# Designing a minibinder for a HIRAN domain-containing protein

The target is a HIRAN domain-containing protein from Chromatiaceae.

Target sequence: MSHPQRPAASVHEPCLDEAIIGRHLVIQRSRLAGFRHHEAPALLPALRAGSHLTLTAERDNPHDDDAVAIHWQGHMLGYLPRGENLVVARLLARQRRLSARIRRLVPDAEHNQRLQIEVLMH

Starting binder: SEEEDIIEEAIERETKFLNKVLRRIMKIGKRRGVDAEKVEKIIDKLIDAYLRTLEKALRIIREQ

In silico complex, binder last:
Amino acid sequence: MSHPQRPAASVHEPCLDEAIIGRHLVIQRSRLAGFRHHEAPALLPALRAGSHLTLTAERDNPHDDDAVAIHWQGHMLGYLPRGENLVVARLLARQRRLSARIRRLVPDAEHNQRLQIEVLMH
Amino acid sequence: SEEEDIIEEAIERETKFLNKVLRRIMKIGKRRGVDAEKVEKIIDKLIDAYLRTLEKALRIIREQ
């Protein structure tokens, strides 16, 4: 409670706080693209469902203006699939608060099927 | 909860479809020479409307 996030609203907070508490919206679940071409195969033993991931817009990517890179603890894992990156890219460009995490890890699957992530909007 | 997971899976499918539709809109605008910033503003409005509607729907379901 040392860092309350209550806005100075004009209404009593119990109803508004209940609507706000624990708020996130899963806006997307995607298989990671490019997993086999980056550090991700060597990192696989350390990855777990729930592991925190970072999203970085790569606006200067010569192959895709909407590229969204995925990192784990500073290590590149891959990208959001090209067909599934536009909403996230636009939200990041507008500085919306997003986070990502590993939803499902299937070590024995094909490379593009091994890692499912989810993107959360706050 | 299992109910929230089911709802989130439905939202996931709809968001994937939205990406597809919005990318088509961007491609058409680009081929027709529409100002890129104008197309992006339209895209952003559609995203916001979709996400706002989704959030409202989830809130209603959770309160039932």

All structures and binding outcomes here are computed predictions, not laboratory measurements.

## The target's R29 strand and L86 helix

Do E to N at position 8, L to Q at position 54 and R to K at position 62 help or hurt binding?

Prediction: They help, and this becomes the working design. On the binder's first helix, position 8 trades packing and a salt bridge for hydrogen bonds to target R29 and Q116. On its second helix, Q54 bonds to the target's V26 backbone, which leucine's side chain cannot do. Either edit may contribute; binder K62 makes no lasting contact.

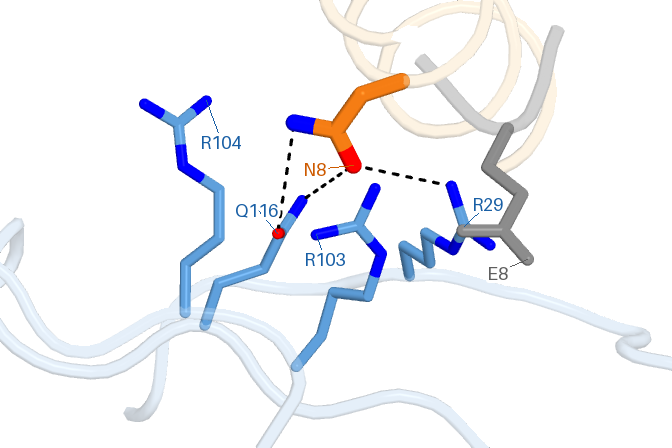
E to N at position 8 near target R29 and Q116, old binder overlaid on the new pose, with the old side chain gray, the new orange and target residues blue. Only one of the repeated predictions is pictured each time, with dashes for its possible hydrogen bonds; the discussion ignores those that don't recur across predictions.

Is the binder better or worse with N to W at position 8, E to D at position 40, D to E at position 44 and Q to Y at position 54?

Prediction: Worse. The aromatic rings pack against the target but forfeit the newly gained hydrogen bonds, and position 44 loses its salt bridge to target R90.

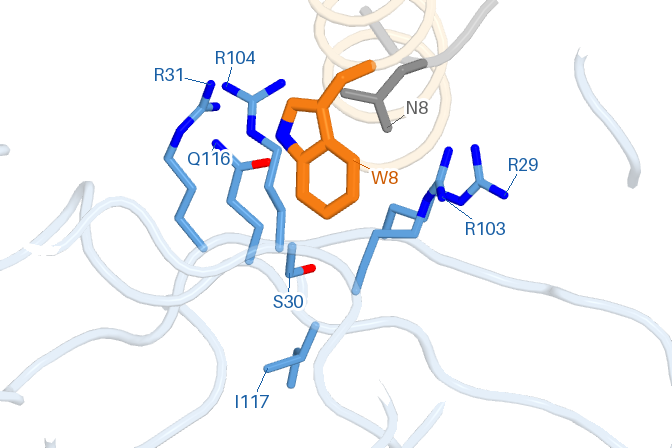
N to W at position 8, beside target R29, S30, R103 and Q116.

Do N to M at position 19, D to N at position 44 and R to W at position 59 improve binding?

Prediction: No, a large regression. Methionine cannot replace asparagine's hydrogen bonds to the backbone of target L86 and V87, and the binder's neutral N44 cannot salt-bridge to target R90. Both losses plausibly matter.

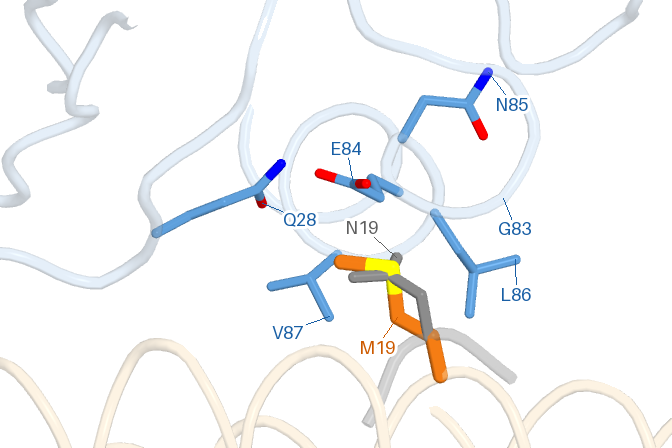
N to M at position 19, beside target E84, L86 and V87.

Are T to Q at position 15, L to V at position 22, M to L at position 26 and I to D at position 43 bad news?

Prediction: Yes, binding suffers greatly. The contacts do not clearly explain why: binder Q15 gains hydrogen bonds, although its helix neighbors lose contacts with target R29, R31 and Q116.

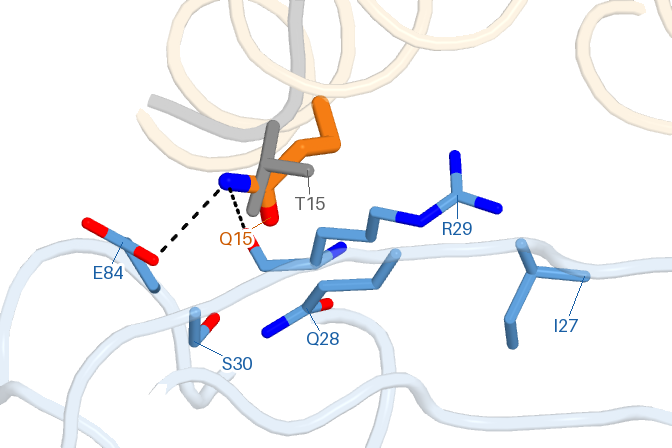
T to Q at position 15, beside target Q28, R29 and E84.

Which way would binding move with D to E at position 5, I to T at position 11, E to L at position 40 and D to Q at position 44?

Prediction: Downward, most likely. The binder shifts, and position 11 moves from target Q28 and R29 to I27. Removing the acids paired with target R90 may be costly.

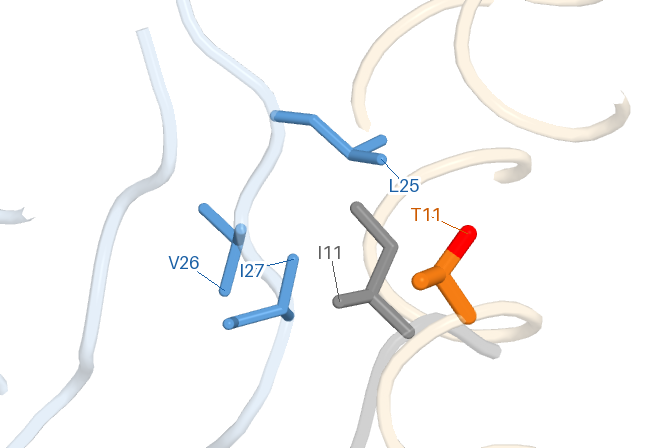
I to T at position 11, overlaid on the new pose near target L25, V26 and I27.

Does it hurt or help to combine N to T at position 8, I to M at position 11, I to V at position 43 and I to A at position 47?

Prediction: It hurts badly. Alanine seems too small to replace isoleucine against target V87, R90 and L91. The binder also shifts, and position 8 loses its hydrogen bonds.

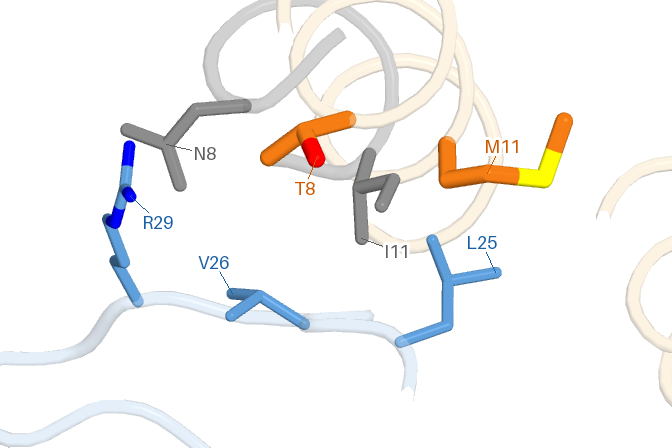
N to T at position 8 and I to M at position 11, overlaid on the new pose near target L25, V26 and R29.

## Around the target's R90 and R94

Do T to S at position 15, K to R at position 20, D to R at position 48 and Q to E at position 54 make a better or worse binder?

Prediction: A much worse binder. Hydrogen bonds to the target's R29 and V26 backbone disappear, and a positive side chain replaces the acid paired with target R94.

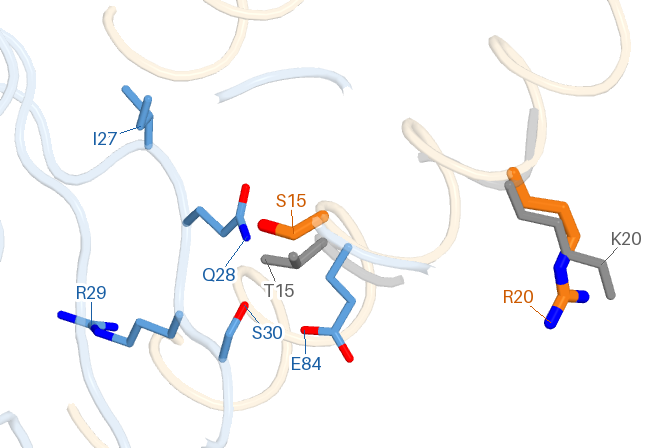
T to S at position 15 and K to R at position 20, with target Q28, R29 and E84.

Is a design with N to M at position 8, N to D at position 19, D to G at position 44 and D to E at position 48 an improvement?

Prediction: No, a regression. Positions 44 and 48 give up salt bridges to target R90 and R94, though the latter reaches target R96. Hydrogen bonds from position 8, and from position 19 to target V87, also vanish.

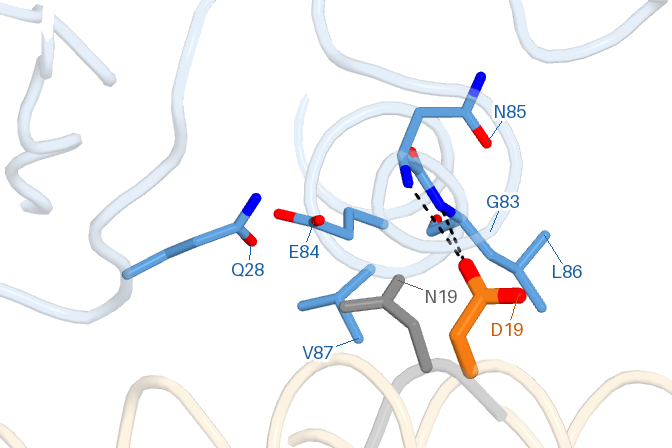
N to D at position 19, beside target N85, L86 and V87.

Do N to L at position 8, R to E at position 23, D to Q at position 44 and D to Q at position 48 spell trouble?

Prediction: Yes, binding suffers. The binder docks differently, with its L8 against target R90 and R94, perhaps because the lost salt bridges helped orient it.

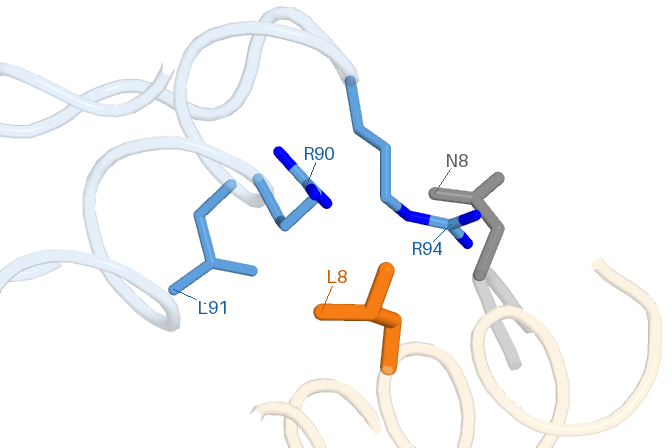
N to L at position 8, overlaid on the new pose near target R90, L91 and R94.

Where would binding go with E to V at position 12, R to I at position 23, A to K at position 36 and D to S at position 48?

Prediction: Upward, most likely, and this becomes the working design. The binder shifts, with V12 lying along the target strand from V26 to R29 and binder I23 against target G83 and L86. These nonpolar side chains may fit those surfaces better than long, charged ones, though neither edit is tested alone. Binder S48 hydrogen-bonds to target R94, while binder K36 has no stable partner.

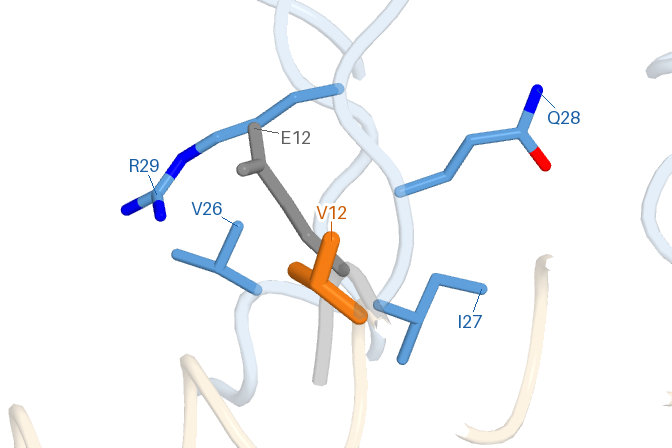
E to V at position 12, overlaid on the new pose along target V26 to R29.

## The target's L25 and V87 patches and their edges

Do A to E at position 49, Y to L at position 50 and I to V at position 61 hurt or help?

Prediction: Neither, so the working design stays. Leucine preserves the contact with target V87, suggesting that a ring is unnecessary, while the shorter valine only grazes target L25.

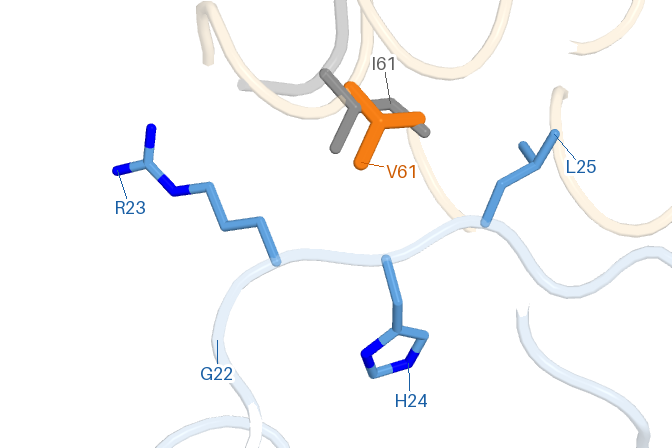
I to V at position 61, near target R23, H24 and L25.

Does the binder get better or worse with N to I at position 8, N to S at position 19, L to Y at position 22 and I to Q at position 61?

Prediction: Neither; it stays comparable, and the edits are dropped. Small, polar serine keeps the hydrogen bonds to the target's L86 and V87 backbone, and tyrosine rests against the same residues.

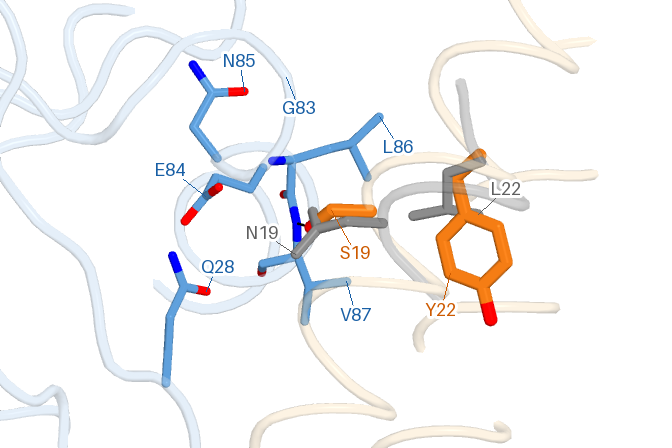
N to S at position 19 and L to Y at position 22, beside target E84, L86 and V87.

Does binding improve with M to I at position 26, K to S at position 45, S to D at position 48 and Y to L at position 50?

Prediction: No, it is neither better nor worse, and nothing carries forward. A restored salt bridge to target R94 may offset looser packing against target L86 and M121.

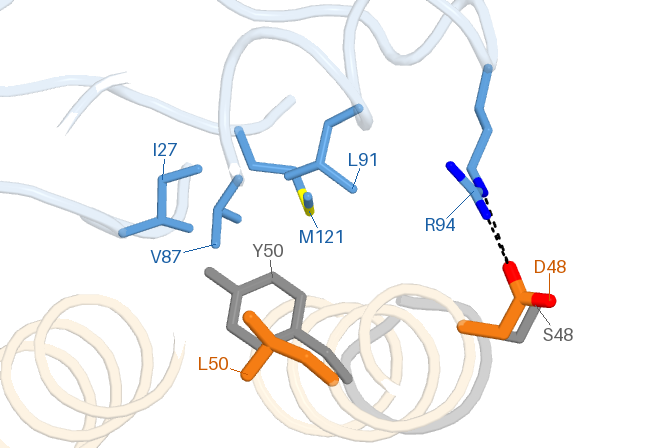
Y to L at position 50 and S to D at position 48, with target V87, L91 and R94.

Are V to I at position 12, M to Q at position 26 and K to R at position 62 bad news for binding?

Prediction: No, neutral news; the working design stands. Isoleucine covers much the same strand surface as valine. Glutamine only brushes target L86, while arginine bonds to the target's R23 backbone.

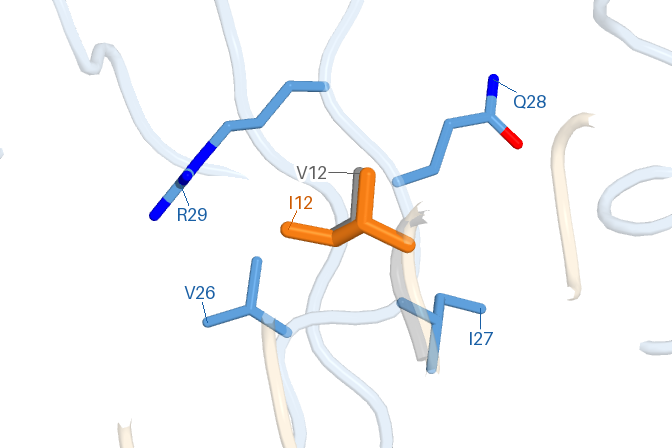
V to I at position 12, along target V26 to R29.

If the working design acquires N to Q at position 8, L to Q at position 18 and K to R at position 62, where does binding move?

Prediction: Probably nowhere, so the edits are set aside. Binder Q8 retains an amide and its hydrogen bond to the target's V26 backbone, and binder Q18 still meets target V87.

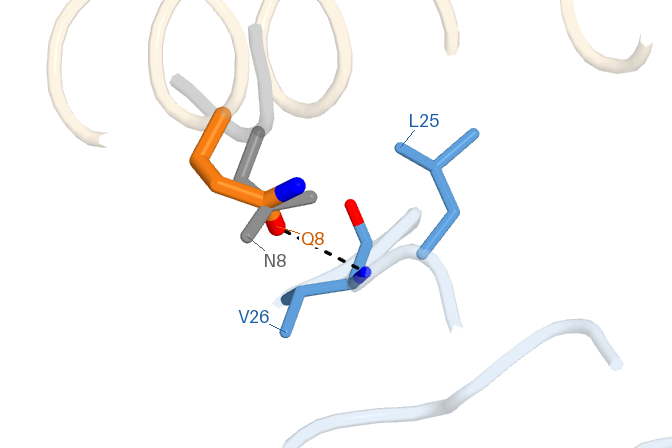
N to Q at position 8, beside target L25 and V26.

Is binding helped or hurt by N to Y at position 8, I to W at position 11 and Y to L at position 50?

Prediction: Hurt. Binder positions 11 and 12 lose their packing against target I27. Since leucine at position 50 is tolerated in other designs, the bulky rings are the likelier cause.

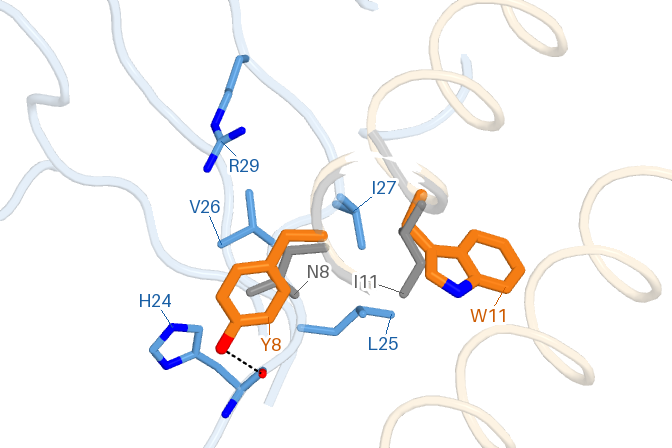
N to Y at position 8 and I to W at position 11, along target H24 to I27.

Do E to Y at position 4, D to W at position 44 and K to D at position 62 give a better or worse binder?

Prediction: Neither, and the working design is unchanged. Tyrosine bonds to target H24 and aspartate pairs with target R23, possibly balancing the lost salt bridge to target R94, against which tryptophan now packs.

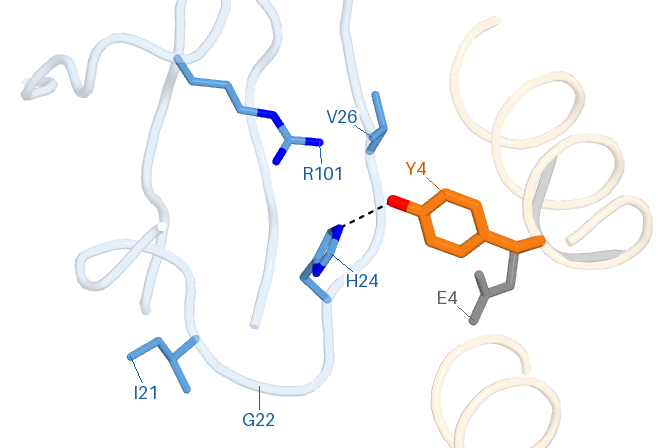
E to Y at position 4, near target G22 and H24.

## The whole interface

The best design combines E to N at position 8, L to Q at position 54 and R to K at position 62 with E to V at position 12, R to I at position 23, A to K at position 36 and D to S at position 48. It is predicted to bind far better than the start, with a confidently modelled interface.

Final binder: SEEEDIINEAIVRETKFLNKVLIRIMKIGKRRGVDKEKVEKIIDKLISAYLRTQEKALRIIKEQ

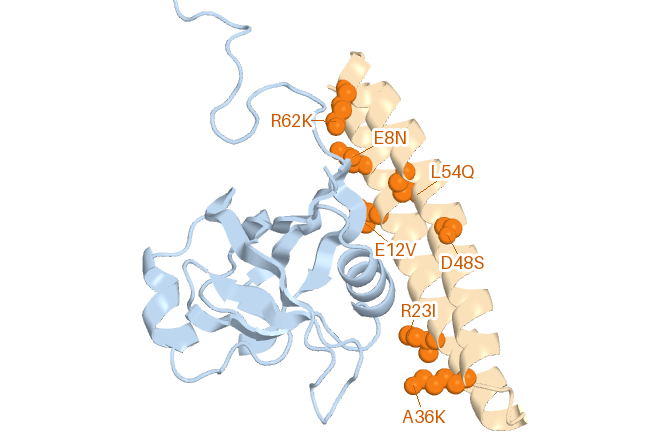
The final complex, target pale blue and binder pale orange, with side chains that differ from the start as orange spheres.

Because the edits come in groups, individual preferences are inferences. Along the target's L25 to R29 strand, the predictions favor an amide at binder position 8 (isoleucine is tolerated), isoleucine at 11, valine or isoleucine at 12, and threonine at 15.

Around target L86, V87 and L91, they favor asparagine or serine at binder position 19 for hydrogen bonds to the backbone, with nonpolar packing from 23, 47, 50 and 51. Facing target R90 and R94, they favor acids at binder positions 40 and 44 and serine or aspartate at 48, although the final pose tolerates tryptophan at 44.

The predictions disfavor bulky rings at binder positions 8 and 11, replacing threonine at 15, alanine at 47, a positive charge at 48, and removing several arginine-facing acids at once.